The starting design is a 64-residue helical minibinder, and its target is a RidA family protein from Alphaproteobacteria.

Target sequence: MRRALALTLSAAATLCPLGAAAGAQTRGPDTVLMSDNPGVRAVQDKWGFSDAVIAGDTLYLSGVVAGTRPGEEGFEPAYERVYAQIADTLKRAGAGWDDVVDMTSFHTDVEGQIEALAAVHKRHARAPYPAWTAIGVSKLLGGGITEIKIIARRPAAAAR

Starting design: MTALEEYEAILEAGTAEVLEQIEALFRRYPDLSDEDLEALDRFNASQPKGKFSARQLYREAKAQ

Predicted starting complex, target first:
Amino acid sequence: MRRALALTLSAAATLCPLGAAAGAQTRGPDTVLMSDNPGVRAVQDKWGFSDAVIAGDTLYLSGVVAGTRPGEEGFEPAYERVYAQIADTLKRAGAGWDDVVDMTSFHTDVEGQIEALAAVHKRHARAPYPAWTAIGVSKLLGGGITEIKIIARRPAAAAR
Amino acid sequence: MTALEEYEAILEAGTAEVLEQIEALFRRYPDLSDEDLEALDRFNASQPKGKFSARQLYREAKAQ
């Protein structure tokens, strides 16, 4: 009898219609950052990826690919565009470059590229520095020179 | 106008129809070389949407 009464009250008080039980989803509208750019969103929807996922106090950003443009000198312009894109994604989650804890950079030519990346990096990430792994790869999807993977923490004030 | 120039314009406009526009482009240019596709992919990587391959989209368009 108590179970039947609880089921009746539970049907009226069940949090599934209110969305609270849906908060059990690891990935949902409040924890996944899809792009605000319509063209980028179409690409994300086609291949099934996001800009970032918020998992508790930790941010997982998708890798961001750097590519050069004709007429540019060196690699710094490509890296500045990527750092600006990463900063924008971090800001949407209430974070910034000072909240980055781990960076992995995947390079088509790590020895030829690392000085330019480090120069740009130090203009955006202040001491004390995040953990950083830089490795060479044979190819990046779509012909990029470097892809940067970021893990960050959300500041307590931004966790709301 | 070249395939690269049209591709660049599509990506720079960045509309929700970007993938349909690229598919239509590849139907208009059915004989792109590997060098052409590499140039398109290099442009992709310089843009915010860079996590797809023009070569893959070209193959998809040719498979229809």
């Amino acid at each position: 009898m108590r179970r039947a009464l609880a089921l009746t009250l539970s049907a009226a008080a069940t949090l599934c219609p209110l969305g609270a039980a849906a908060g059990a989803q690891t990935r949902g509208p409040d924890t996944v950052l899809m792009s605000d750019n319509p063209g980028v969103r179409a690409v994300q929807d086609k291949w099934g990826f996001s800009d970032a996922v918020i998992a508790g106090d930790t941010l997982y950003l998708s890798g961001v690919v750097a590519g050069t443009r004709p007429g540019e000198e060196g690699f710094e312009p490509a890296y500045e565009r990527v750092y600006a894109q990463i900063a924008d994604t971090l800001k949407r989650a209430g974070a910034g470059w000072d909240d980055v804890v781990d960076m992995t950079s995947f390079h088509t030519d790590v020895e030829g590229q690392i000085e330019a990346l480090a120069a740009v990096h130090k203009r955006h990430a202040r001491a004390p520095y995040p953990a950083w792994t830089a490795i060479g790869v044979s190819k990046l999807l779509g012909g990029g020179i470097t892809e940067i993977k970021i893990i960050a923490r959300r500041p307590a004030a931004a966790a709301r | 106008m070249t395939a690269l120039e049209e591709y660049e314009a599509i990506l720079e406009a960045g509309t929700a129809e970007v993938l349909e526009q690229i598919e239509a482009l590849f139907r208009r240019y059915p004989d792109l070389s590997d060098e052409d596709l590499e140039a398109l992919d290099r442009f992709n990587a310089s843009q915010p949407k860079g996590k797809f391959s023009a070569r893959q989209l070209y193959r998809e368009a040719k498979a229809q």

The binder sits against a short target helix and nearby loops. Its Gly14 forms a backbone hydrogen bond with the target's Gly39, while its Val18, Leu19, Lys49, Phe52 and Leu57 cover the helix from Gly39 to Trp47. Binder Lys51 rests on target Phe49, and binder Glu60 forms a salt bridge with target Lys46. Along the binder's third helix, Asp41 lies against target Gly142, and Arg42, Ala45 and Ser46 hydrogen-bond to target Thr68, Gly67 and Arg69, respectively.

All structures and binding effects described here come from computation, not from laboratory measurement. Each candidate adds mutations to the working design, the best so far, and is compared with it.

## Candidate 1: G14S/P48Q

G14S/P48Q is predicted to be a large loss for binding. The candidate has no reliable placement, so its contacts cannot be read. Serine adds a side chain where the binder's loop backbone meets target Gly39, and glutamine replaces a rigid proline that grazes target Val40 and Gln85. Either could be responsible.

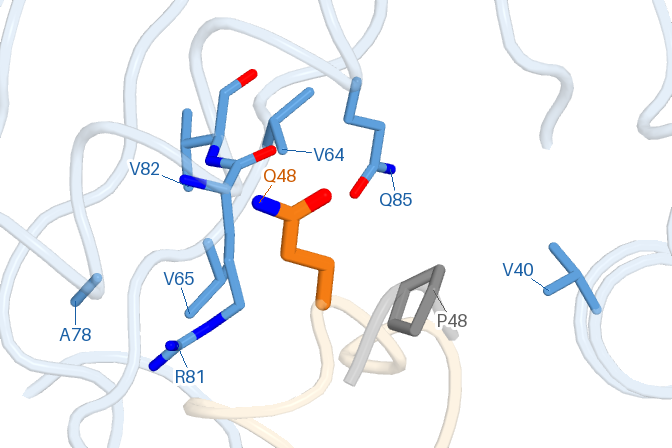
P48Q overlaid on the earlier pose near target Val40, Arg81 and Gln85, with the old side chain gray, the new one orange and target residues blue. Dashes in these pictures mark polar contacts in a single prediction; the description keeps to bonds found in a majority of the models.

## Candidate 2: T15H/F52Y

With T15H/F52Y, predicted binding suffers badly, and no dependable pose emerges. Histidine enlarges a loop residue that brushes target Pro38 and Gly39. Tyrosine adds a polar hydroxyl to the ring lying on target Val43 and Trp47. Both could disturb the fit, but their effects cannot be separated.

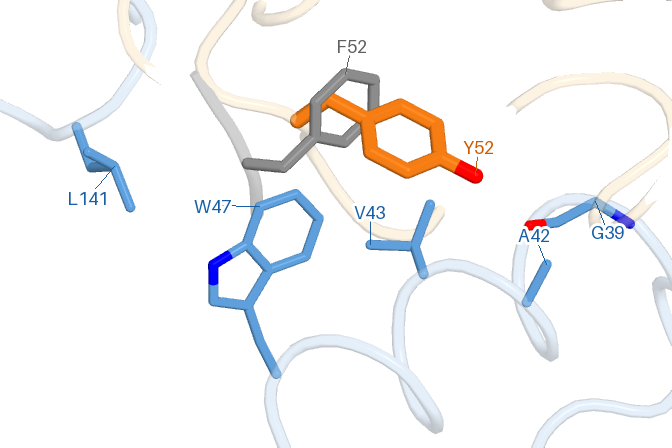
F52Y overlaid on the earlier pose, beside target Val43 and Trp47.

## Candidate 3: F52M

Following F52M, the binder is expected to bind about as strongly as before. Methionine keeps the contact with target Val43 but gives up Trp47. A flexible hydrophobic side chain apparently serves here in place of a ring. With no advantage, the working design retains Phe52.

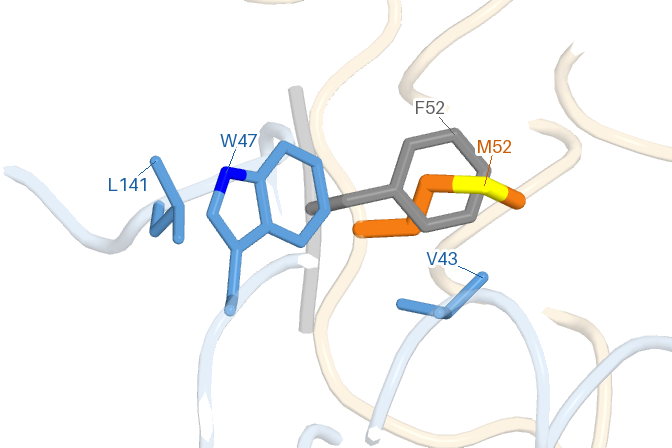
F52M with target Val43, Trp47 and Leu141.

## Candidate 4: A16L

A16L is a predicted loss for binding. The loop alanine only skims target Pro38, Gly39 and Ala42, whereas leucine settles against Pro38. Meanwhile, binder Leu19 trades target Ala42 for Trp47, and binder Arg42 loses its hydrogen bond to target Thr68. The added bulk may nudge the binder out of position.

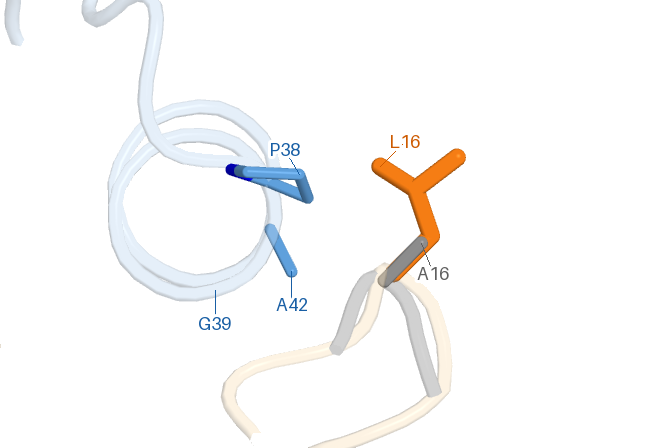
A16L with target Pro38, Gly39 and Ala42.

## Candidate 5: L19F

As for L19F, modelled binding suffers severely. Phenylalanine, on the binder's second helix, touches the same target residues as leucine: Ala42, Val43 and Lys46. Elsewhere, however, binder Val18 leaves target Gly39, binder Arg42 releases Thr68, and binder Glu60 loses its salt bridge. The larger ring probably props the surfaces apart.

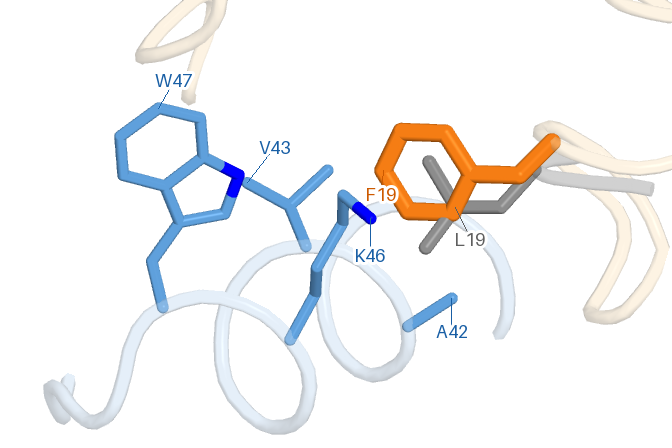
L19F with target Ala42, Val43, Lys46 and Trp47.

## Candidate 6: K49R/R55K

After K49R/R55K, predicted binding is about as strong as before. Both swaps preserve positive charge. Binder Arg49 lies on target Val40 as lysine did, and position 55, in the fourth helix, makes no lasting contact either way. Binder Lys51 moves from target Phe49 to Val65 and Glu147, and the hydrogen bond to Thr68 disappears. Neither mutation is kept.

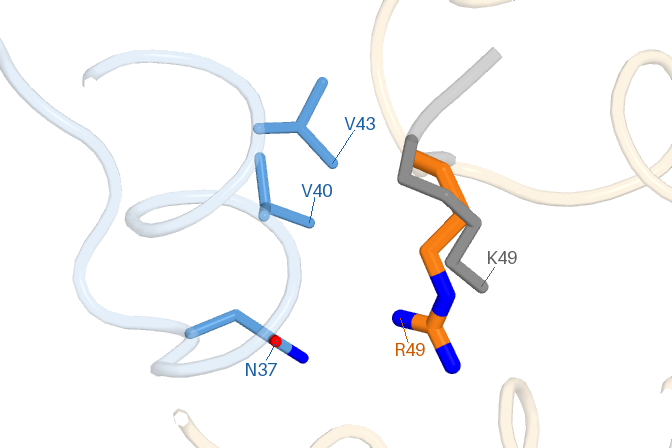
K49R with target Asn37, Val40 and Val43.

## Candidate 7: A45I/F52D

A45I/F52D is computed to be a major loss for binding, leaving the pose uncertain. Branched isoleucine may crowd the spot where the binder's backbone bonds to target Gly67. Aspartate puts a charge against the hydrophobic target residues Val43 and Trp47. Each is a plausible cause.

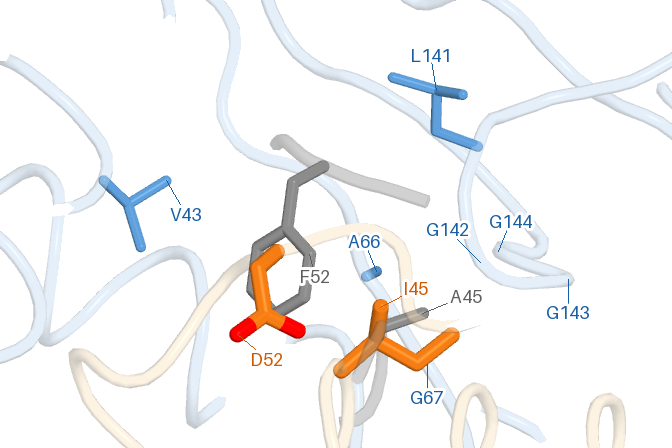
A45I/F52D with target Val43, Gly67 and the Leu141 to Gly144 loop.

## Candidate 8: L19E

In the case of L19E, predicted binding suffers heavily, with no trustworthy pose. Target Lys46 might seem an inviting partner for glutamate, but the original leucine also covers Ala42 and Val43, where burying a charge would be costly. Together with L19F, this suggests that position 19 needs both nonpolar character and the right size.

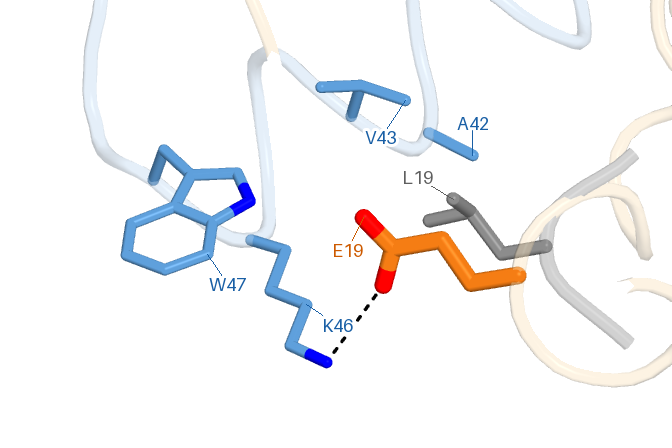
L19E with target Ala42, Val43, Lys46 and Trp47.

## Candidate 9: G14M

Following G14M, the binder is expected to bind far more weakly and cannot be placed with confidence. This time the glycine is changed alone. Glycine permits close approach and unusual backbone angles, either of which may be needed for the hydrogen bond to target Gly39.

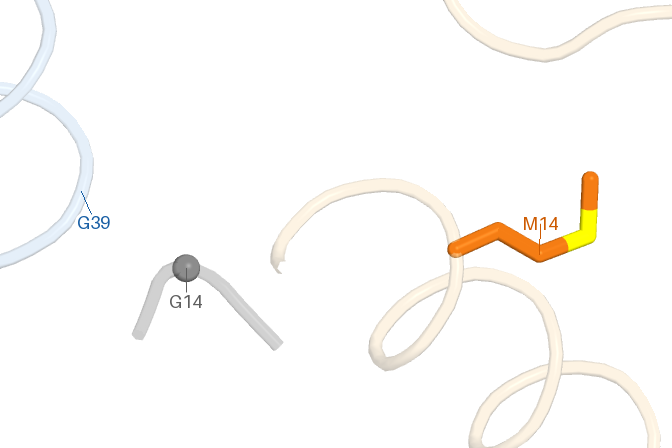
G14M overlaid on the earlier pose, beside target Gly39.

## Candidate 10: G50R/F52Y

G50R/F52Y is a large predicted loss for binding, again without a settled pose. Arginine brings bulk and charge to a loop glycine that just reaches target Val65. Tyrosine at binder position 52, facing target Val43 and Trp47, now appears in two such losses. That makes it suspect, although it is never tested alone.

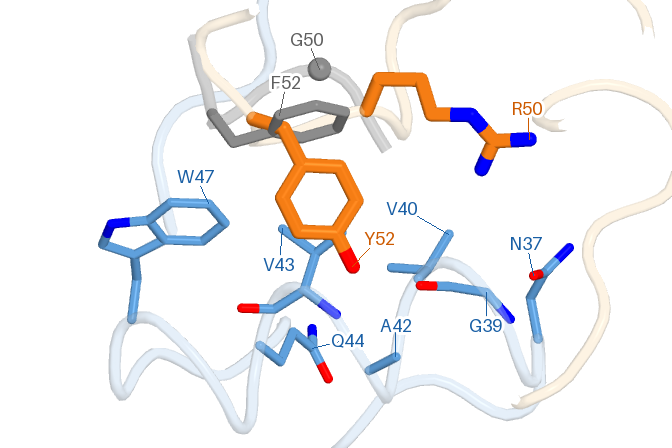
G50R/F52Y overlaid on the earlier pose, near target Val40, Val43 and Trp47.

## Candidate 11: V18I/P48M

With V18I/P48M, modelled binding improves. Binder Ile18 stays on target Gly39, and Met48 lies against Gly39 and Val40, where proline made only glancing contact. Binder Lys49 gains a salt bridge to target Asp51, while binder Leu19 loses Val43 and Ala45 loses its bond to Gly67. Fuller hydrophobic coverage may explain the gain, though neither mutation can be credited individually. Both enter the working design.

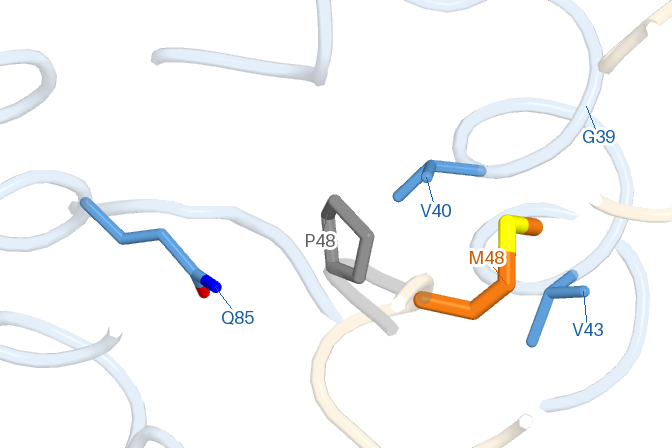
P48M with target Gly39, Val40, Val43 and Gln85.

## Candidate 12: G14Q/F52M

After G14Q/F52M, predicted binding is much weaker, and the pose is unresolved. Methionine at binder position 52, by target Val43, was tolerated in the starting design. Suspicion therefore falls on glutamine, which removes the glycine that bonds to target Gly39.

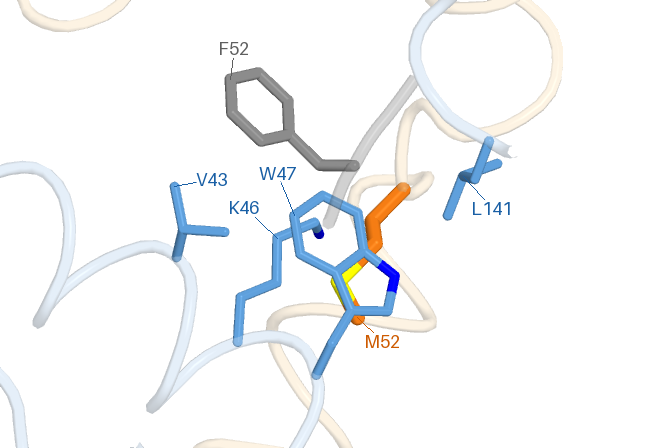
F52M overlaid on the earlier pose, near target Val43, Trp47 and Leu141.

## Candidate 13: K51G

K51G is predicted to be binding-neutral. In the working design, binder Lys51 rests on target Phe49 and forms a salt bridge with Glu147; glycine merely grazes that area. Binder Leu19 and Ala45 recover their lost contacts, while Met48 shifts to target Arg81 and Lys49 lets go of Asp51. These exchanges may balance out. Lys51 stays.

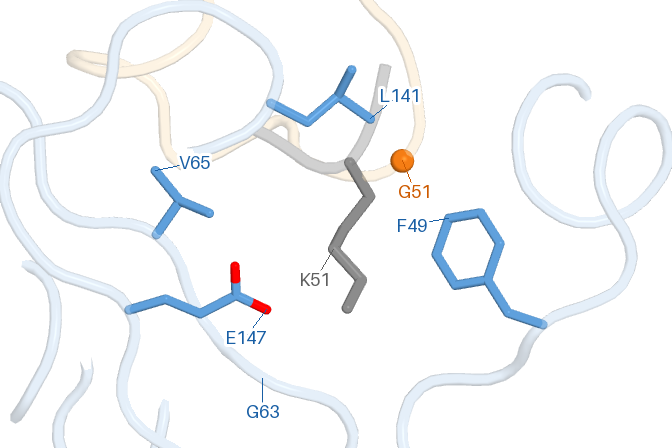
K51G with target Phe49, Leu141 and Glu147.

## Candidate 14: A16L

When A16L is tried on the updated working design, predicted binding suffers again. Leucine once more goes from alanine's light touch to resting on target Pro38. No other contact changes account for the decline, but the repeated result argues for alanine here.

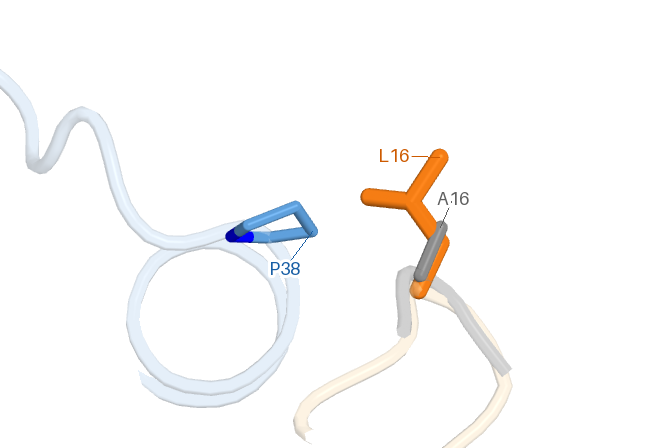
A16L beside target Pro38.

## Candidate 15: T15I/R42I

Following T15I/R42I, the binder is expected to bind much more weakly, with no credible placement. In the working design, binder Thr15 has a backbone hydrogen bond to target Gly39, and binder Arg42 bonds to Thr68. Isoleucine could distort the former and cannot supply a polar side chain for the latter. Which matters more is unknown.

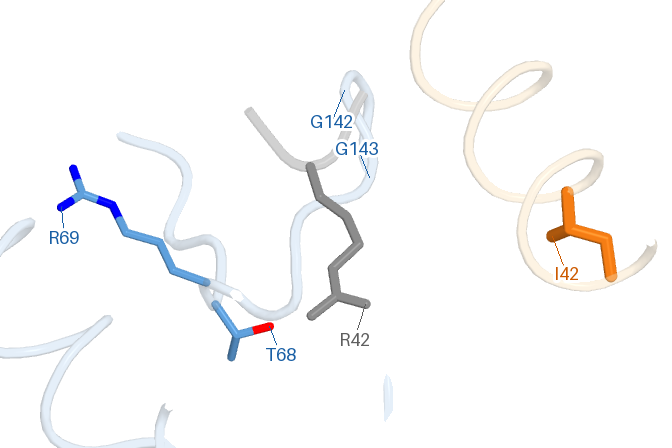
R42I overlaid on the earlier pose, near target Thr68 and Arg69.

## Candidate 16: K51E

K51E is computed to be roughly binding-neutral. Glutamate keeps the contact with target Phe49 but loses the salt bridge to Glu147. Binder Met48 moves to target Arg81 and Val82, Leu19 regains Val43, and Lys49 releases Asp51. Since both removing and reversing the charge at binder position 51 are tolerated, its salt bridge seems dispensable. The working design is unchanged.

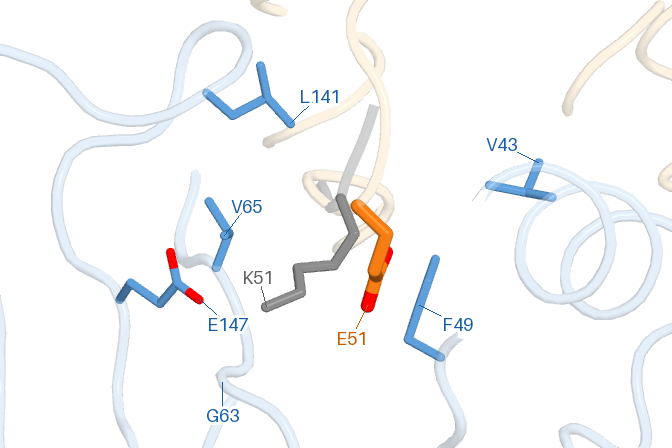
K51E with target Phe49, Val65 and Glu147.

## Candidate 17: K49Y

With K49Y, predicted binding improves. The binder gives up its salt bridge to target Asp51, but tyrosine covers Gly39, Val40 and Val43 and hydrogen-bonds to Asn37. A ring with a polar tip appears well suited to this nonpolar patch with a polar edge. Binder Leu19 regains target Val43, and Ala45 recovers Gly67 and adds Gly143, while Met48 leaves Gly39 and Leu57 leaves Lys46. The mutation is kept.

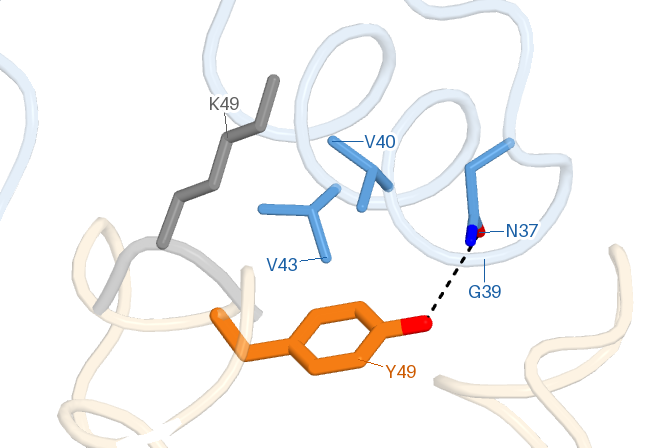
K49Y with target Asn37, Gly39, Val40 and Val43, the old binder overlaid on the new pose.

## The resulting design

The best design overall carries V18I/P48M/K49Y. It is predicted to bind far better than the starting design, with a confidently modelled interface.

Final design: MTALEEYEAILEAGTAEILEQIEALFRRYPDLSDEDLEALDRFNASQMYGKFSARQLYREAKAQ

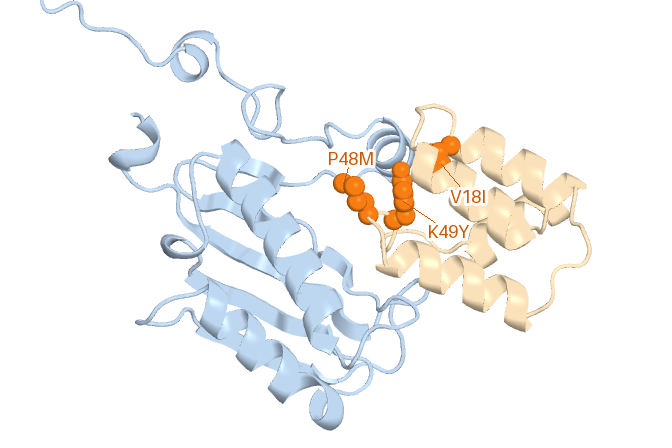
The final complex, with the target pale blue, the binder pale orange and the side chains that differ from the start as orange spheres.

## What this target wants

The predictions favor close hydrophobic coverage of the target helix from Gly39 to Trp47. On the binder, that means tyrosine at 49, which also bonds to target Asn37, isoleucine at 18 together with methionine at 48, leucine at 19, and phenylalanine or methionine at 52. They also favor keeping Gly14 and Ala16 small where the binder's loop meets target Pro38 and Gly39.

Around this core, binder Ala45 and Ser46 bond to target Gly67 and Arg69, binder Leu57 covers Trp47, and binder Glu60 pairs with Lys46, although none is tested alone. Binder position 51 appears permissive.

The predictions argue against a side chain at 14, leucine at 16, and an aromatic ring or negative charge at 19. Tyrosine or aspartate at 52 and the substitutions tried at 15, 42, 45 and 50 also warrant caution, though their predicted losses come only from paired mutations.